# Antibody replacements against a YcaO domain-containing protein

The target was a YcaO domain-containing protein from Chromatiaceae.

Target sequence: MTSELLLHFEESLDAETREDLIARLADQLGVSAETHQSEKPHLMFLPTDPERSPPHRVLAAVREQGYHVRIVDL

Starting antibody Fv, with heavy and light chains each numbered sequentially: VH: QVQLVQSGAEVKKPGASVKVSCKAFGYTSTFNRVHWVRQAPGQGLEWVGWIRPSNGATKYAQKFQGRVTMTRDTSISTAYMELSRLRSDDTAVYYCARRGPAGGDSGFDVWGQGTMVTVSS VL: DIQMTQSPSSVSASVGDRVTIACRASQDIDIILNWYQQRPGKAPQLLIYAASNLQSGVPSRFSGSGSGTDFTLTINSLQPEDFATYYCQQAFTYPVTFGGGTKLEIK

All structures and effects described here came from computation, and none was measured in an experiment.

## Heavy CDR-H1 and CDR-H2, and light CDR-L3

Let's talk about round 1, which paired heavy R33F in CDR-H1 with heavy K59D in CDR-H2. It hurt predicted binding, so the starting design remained the parent, the best design so far and the basis for the next round. The pair exchanged two positive side chains for an aromatic ring and an acid. Neither design could be placed reliably on the target, so contacts could not explain the loss, and neither replacement could be blamed alone.

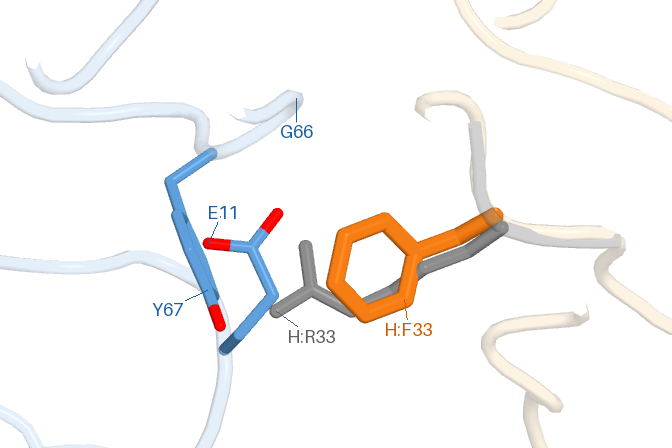
Heavy R33F, with the old binder laid onto the new pose, shows the old side chain in gray, the new one in orange, and target Glu11, Gly66 and Tyr67 in blue. Here and below, any dashes link polar atoms that lie close in one sampled model; some don't hold up in repeat predictions, and the text doesn't count them.

With light F92E in place in round 2, the binder roughly matched the parent in predicted binding, and the parent was kept. Trading a hydrophobic ring for a carboxylate in CDR-L3 was a big chemical change, but the binding mode was uncertain before and after, so the tie revealed little about this position.

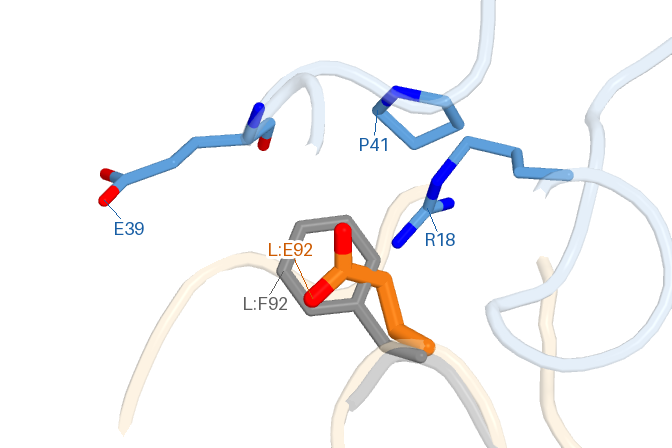
Light F92E is shown with target Arg18, Glu39 and Pro41.

## Along heavy CDR-H3

What happened to predicted binding with heavy R99Q, in round 3, was that it went down. Glutamine could still form hydrogen bonds, but lacked the charge and reach of arginine. No dependable pose showed which property mattered, and the replacement was dropped.

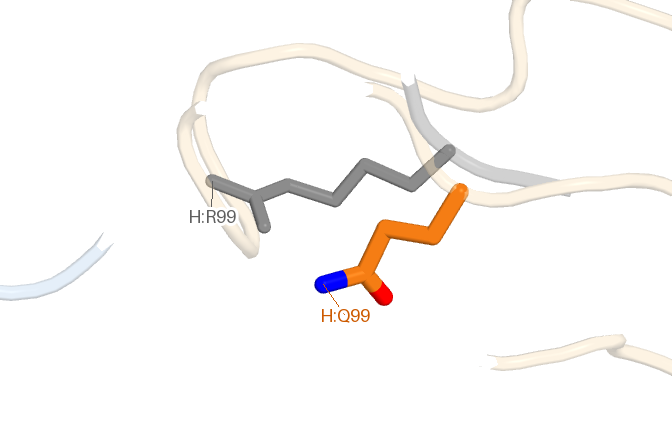
Heavy R99Q is shown with the old binder laid onto the new pose and no target residue near enough to draw.

Heavy R99K, in round 4, probably left the binder holding the target about as tightly, according to the prediction. The parent stayed. Contacts were again unresolved, but lysine kept the positive charge that glutamine had lacked, suggesting that charge was the useful feature of heavy Arg99.

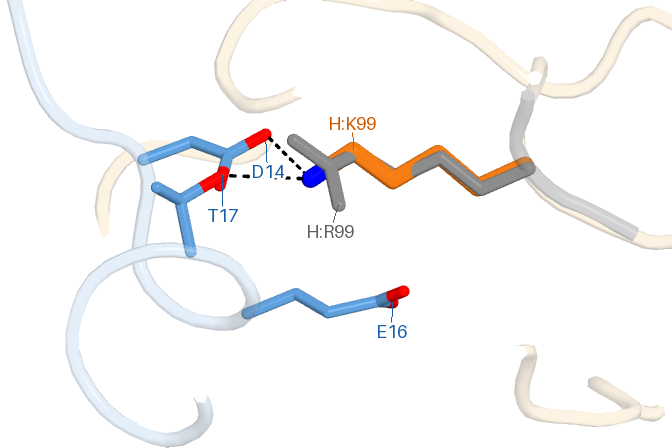
Heavy R99K is shown with target Asp14, Glu16 and Thr17.

Round 5 brought heavy G104S. It made little difference to predicted binding and was not kept. The parent's glycine had no trustworthy placement, and the serine found no lasting partner on the target, so its added hydroxyl apparently offered nothing.

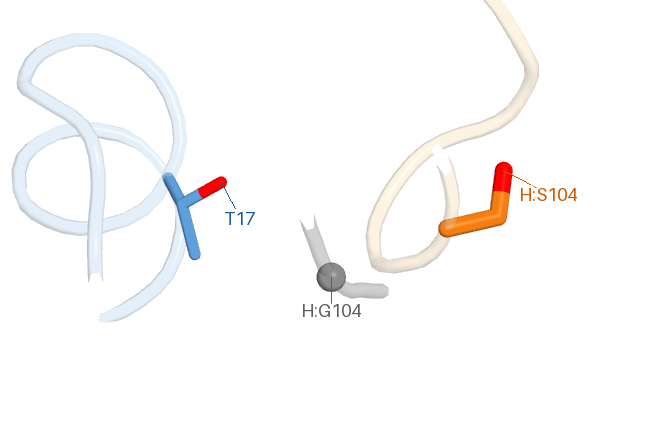
Heavy G104S is shown with target Thr17.

With heavy D105G in round 6, the modelled binder performed about as well as the parent, which was retained. The contacts of heavy Asp105 were unknown, and the glycine only grazed target Asp14. Simply removing this acidic side chain was not enough to help.

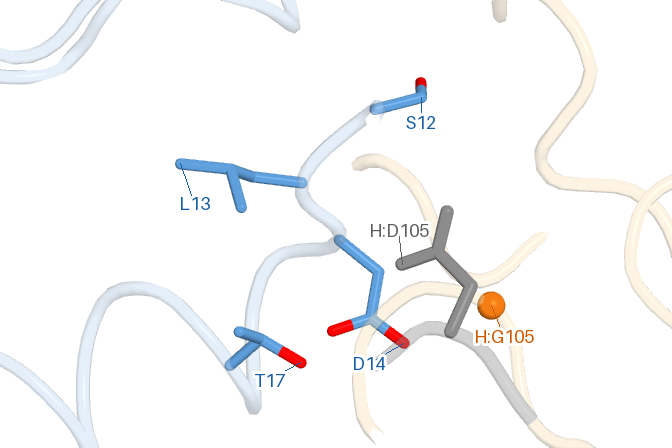
Heavy D105G is shown with target Ser12, Leu13, Asp14 and Thr17.

## The base of CDR-H3 and the surrounding loops

When round 7 combined heavy R52W in CDR-H2 with heavy R99L, predicted binding went down, and both were discarded. Two arginines had become hydrophobic residues unable to form salt bridges. Lost charge was a plausible cause, although there was no settled pose to check and the two effects could not be separated.

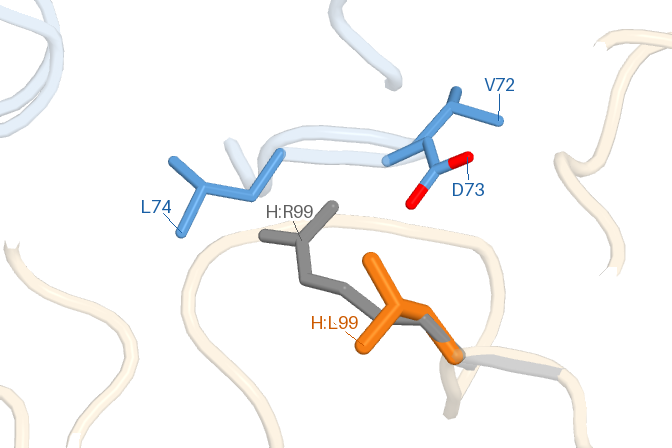
Heavy R99L is shown with target Val72, Asp73 and Leu74, with the old binder laid onto the new pose.

In round 8, heavy R99N and light I31T probably left the binder attached less tightly, by the computed comparison, and the parent stood. Asparagine made heavy position 99 short and neutral, while threonine made CDR-L1 more polar. The complex was too uncertain to attribute the decline to either.

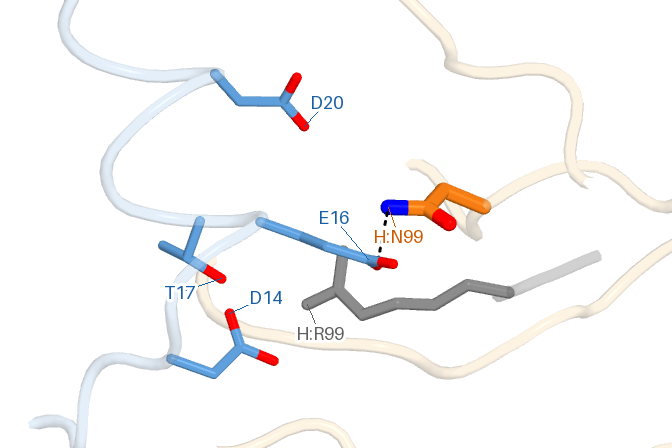
Heavy R99N is shown with target Asp14, Glu16, Thr17 and Asp20.

Let's turn to heavy R99H with heavy G103V, in round 9. The pair hurt predicted binding and was set aside. Histidine is mostly uncharged at neutral pH, and valine restricts a backbone that glycine leaves flexible. Either could have mattered in CDR-H3, but no reliable contacts were available to decide.

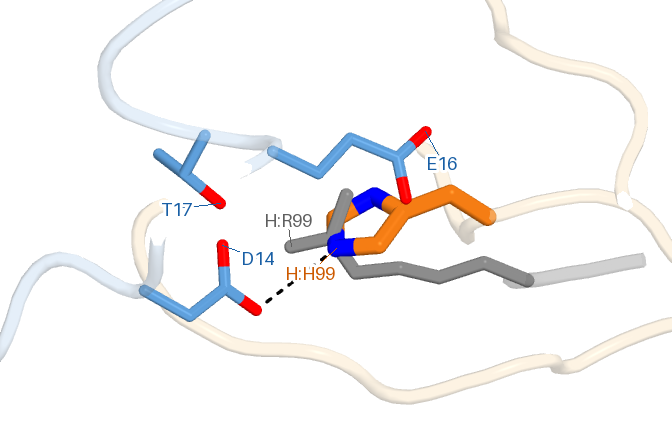
Heavy R99H is shown with target Asp14, Glu16 and Thr17.

With heavy R99H and light T93R in place in round 10, the binder underperformed the parent in the predictions and was not carried forward. Its position on the target stayed unclear. The new arginine in CDR-L3 roughly restored the overall charge, hinting that the location of a charge mattered, though it might also have done harm of its own.

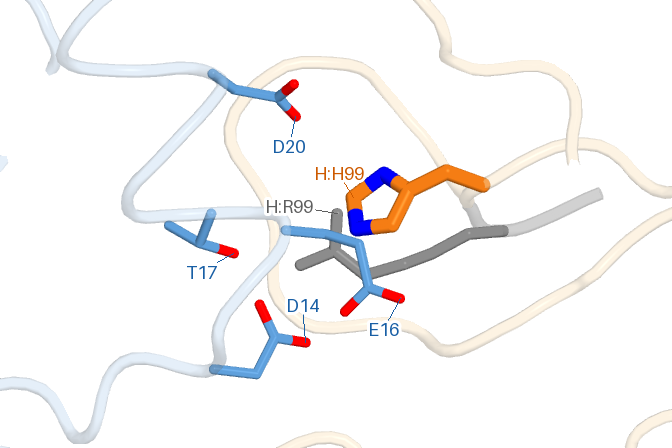
Heavy R99H is shown with target Asp14, Glu16, Thr17 and Asp20.

In round 11, what happened with heavy H35D was that computed binding fell, so heavy His35 stayed in CDR-H1. An added carboxylate may have suited this acid-rich target poorly, but neither design gave a pose firm enough to confirm that.

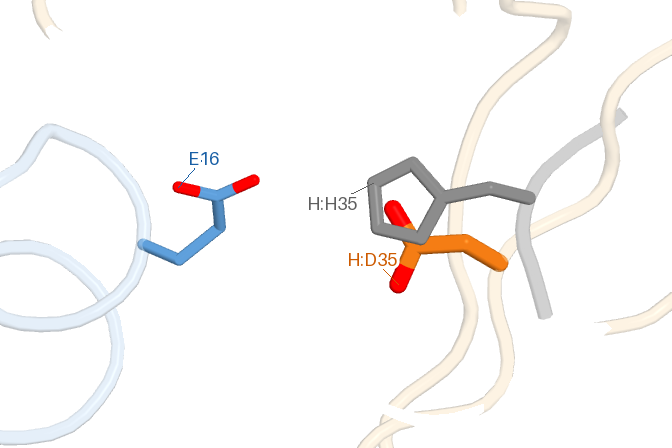
Heavy H35D is shown with target Glu16.

Heavy R99S, in round 12, was expected to leave the binder holding the target less tightly, and was rejected. Contacts again gave no explanation, but the series was consistent. Every variant with a neutral residue at heavy position 99 had fallen behind, whereas lysine had kept pace, which pointed to a need for positive charge.

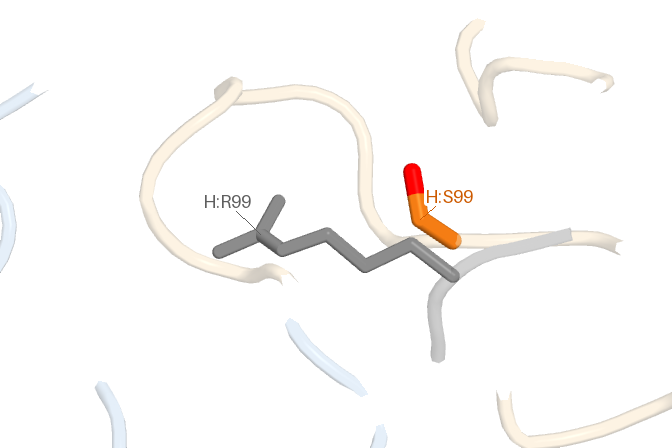
Heavy R99S is shown with the old binder laid onto the new pose and no target residue within drawing range.

## Light CDR-L1 and the middle of heavy CDR-H3

Consider light I31N, from round 13. It left predicted binding about the same, and the parent was unchanged. A polar amide replaced a branched hydrocarbon of similar size in CDR-L1, but without a well-defined complex, the tolerance could not be traced to any contact.

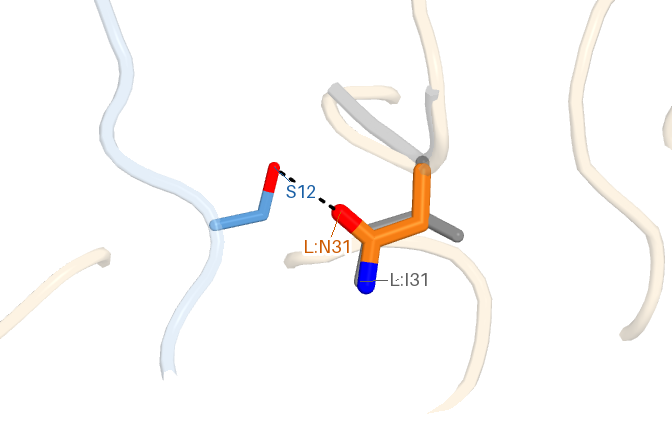
Light I31N is shown with target Ser12.

With heavy D105S in place in round 14, the binder was predicted to outperform the parent by a wide margin, and it became the new parent. The aspartate version had never settled convincingly on the target, whereas heavy Ser105 rested against target Asp14.

An aspartate in that spot would have brought two negative charges together, so relief of repulsion was a likely part of the gain. Yet glycine had removed the same charge in round 6 without benefit. Serine presumably also supplied a small surface to meet target Asp14, or kept the loop better ordered than glycine could.

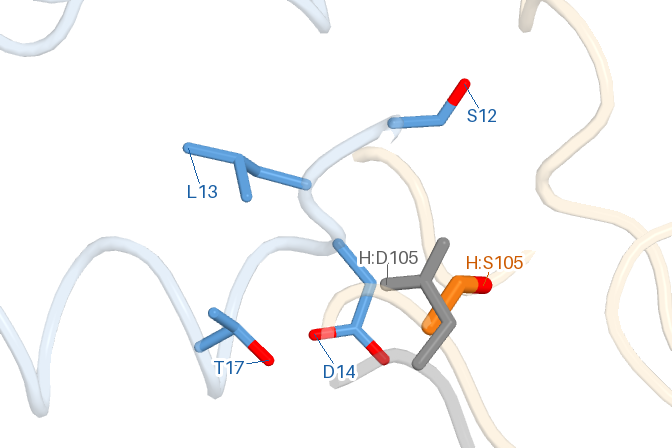
Heavy D105S is shown with target Ser12, Leu13, Asp14 and Thr17.

## Light CDR-L3 and heavy CDR-H1

What happened to predicted binding with light A91G and light F92L, in round 15, was that it went up. Both joined heavy D105S in the parent. Light Ala91 had formed a hydrogen bond from its backbone to that of target Ala15, and glycine preserved it. Light Phe92 had lain against target Glu39 and Pro41, while the smaller leucine touched only Pro41.

Neither position gained a partner, so the contacts did not readily explain the improvement. Less bulk may have let the loop fit more comfortably, with leucine still suiting the nonpolar proline ring. Neither replacement was tested alone, so the credit belonged to the pair.

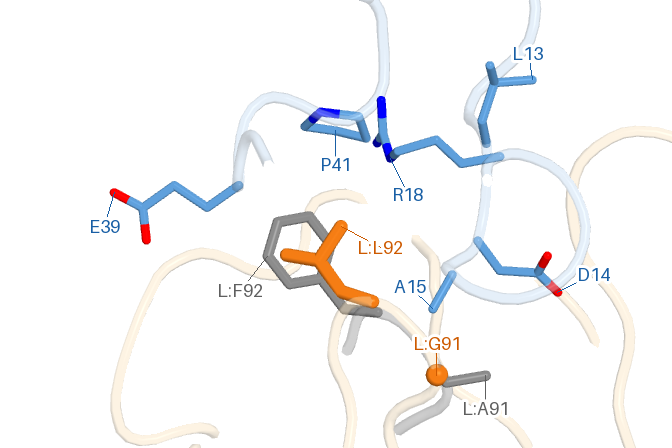
Light A91G and F92L are shown with target Leu13, Asp14, Ala15, Arg18, Glu39 and Pro41.

Heavy F31N, in round 16, probably left the binder holding the target far less tightly, as modelled, and was discarded. Heavy Phe31 had leaned on target Asp20 and Arg24, one helical turn apart, where its broad ring could cover the carbon portions of charged side chains. The smaller, polar asparagine kept no consistent contact.

The losses extended to CDR-H3. Heavy Gly104 gave up its backbone hydrogen bonds to target Thr17 and to the backbone of target Asp14, and heavy Ser105 came away from that aspartate. The ring therefore seemed to help seat the wider interface.

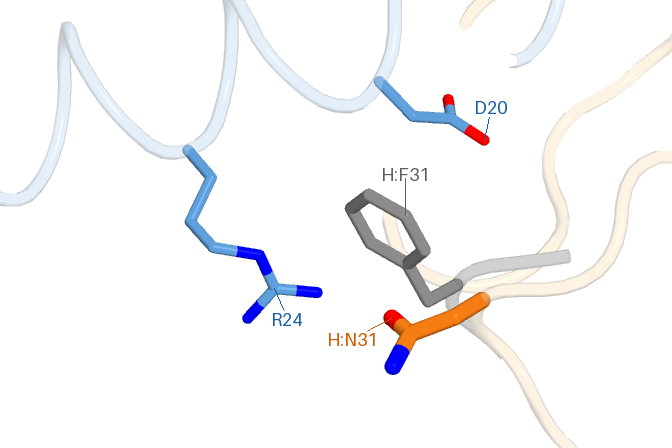
Heavy F31N is shown with target Asp20 and Arg24.

Let's talk about light L92E with light Y94D, in round 17. Together they hurt predicted binding severely, and the parent was kept. Light Leu92 had contacted target Pro41, but the glutamate merely brushed target Ala15. Light Tyr94 had covered target Ala15 and Glu19, whereas the aspartate placed a negative charge close to that same glutamate.

The binder also shifted. Heavy Ser29 gained a hydrogen bond to target Arg24, heavy His35 came against target Glu16, and heavy Phe31 exchanged target Asp20 for Asp27. Meanwhile, the salt bridge from heavy Lys59 to target Glu19 broke, as did the backbone hydrogen bond between heavy Gly104 and target Asp14. Repulsion and lost packing likely outweighed the new contacts, though each replacement's share was unknown.

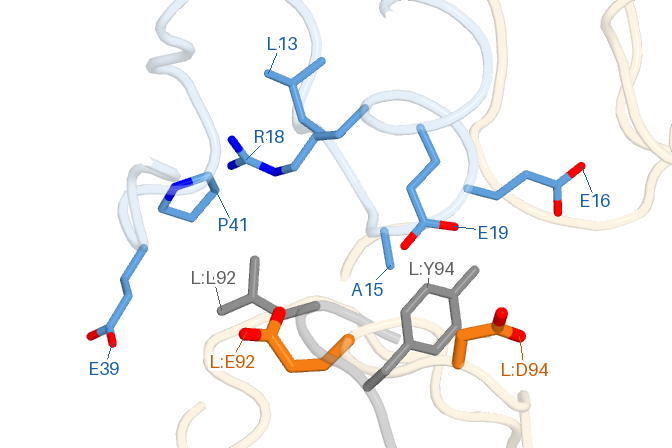
Light L92E and Y94D are shown with target residues including Ala15, Glu19 and Pro41.

With heavy R33L in place in round 18, the binder outperformed the parent in predicted binding and took its place. Heavy Arg33 had formed salt bridges with target Glu16, Glu19 and Asp20, besides lying against Glu16 and hydrogen bonding to its backbone. Leucine kept only the packing against target Glu16, and heavy Lys59 also lost its salt bridge to target Glu19.

In return, heavy Trp50 settled against target Glu19, while heavy Arg52 hydrogen bonded to that glutamate's backbone and touched target Ala23. The compact leucine may have made room for these CDR-H2 neighbours and avoided the cost of stripping water from an arginine. Even a residue rich in salt bridges had to be judged together with its surroundings.

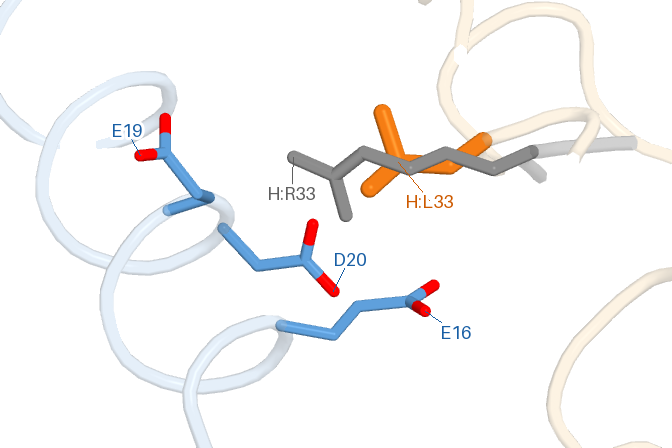
Heavy R33L is shown with target Glu16, Glu19 and Asp20.

## The whole interface

The best design carried heavy R33L and D105S with light A91G and F92L. Its predicted binding was far better than that of the start, and its interface was modelled with confidence.

Its sequence was: VH: QVQLVQSGAEVKKPGASVKVSCKAFGYTSTFNLVHWVRQAPGQGLEWVGWIRPSNGATKYAQKFQGRVTMTRDTSISTAYMELSRLRSDDTAVYYCARRGPAGGSSGFDVWGQGTMVTVSS VL: DIQMTQSPSSVSASVGDRVTIACRASQDIDIILNWYQQRPGKAPQLLIYAASNLQSGVPSRFSGSGSGTDFTLTINSLQPEDFATYYCQQGLTYPVTFGGGTKLEIK

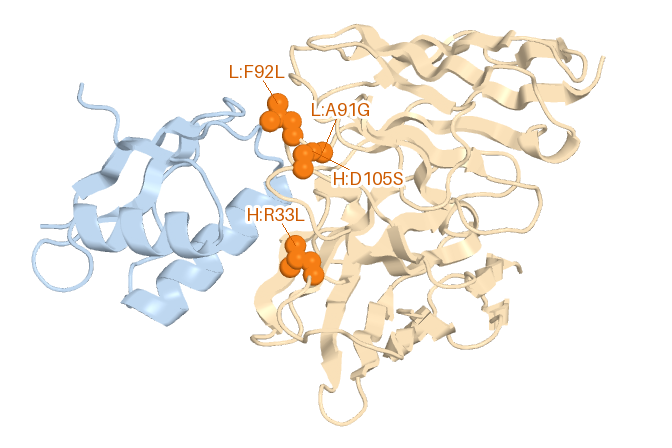
The whole complex is shown with the target in pale blue, the binder in pale orange, and side chains that differ from the start as orange spheres.

The predictions favored a binder that met the target's acidic stretch from Asp14 to Asp20 with well-placed positive charges and hydrogen bonds. Heavy Arg99 formed a salt bridge with target Asp14 and a hydrogen bond with target Thr17, and lysine was its only tolerated substitute among those tried. Heavy Arg52 paired with target Asp20, and heavy His35 hydrogen bonded to target Glu16. Around target Asp14, the backbones of heavy Gly104 and Ser106 supplied hydrogen bonds, and a small, neutral serine was preferred at heavy position 105 over aspartate or glycine.

Around this polar core, the favored side chains were aromatic or aliphatic. Heavy Phe31 covered target Asp20, Ala23 and Arg24, heavy Trp50 and light Tyr94 met target Glu19, and leucine did better than arginine at heavy position 33. Light Gly91 and Leu92 were favored as a pair at target Ala15 and Pro41, while light Asp30, Ile31 and Ile32 bordered target Ser12.

The predictions argued against neutralizing heavy position 99, replacing the ring at heavy position 31 with a small polar group, and placing acids at heavy positions 35 or 105, or at light positions 92 and 94 together. They favored positive charge where it reached a target acid, with snug, uncharged packing around it.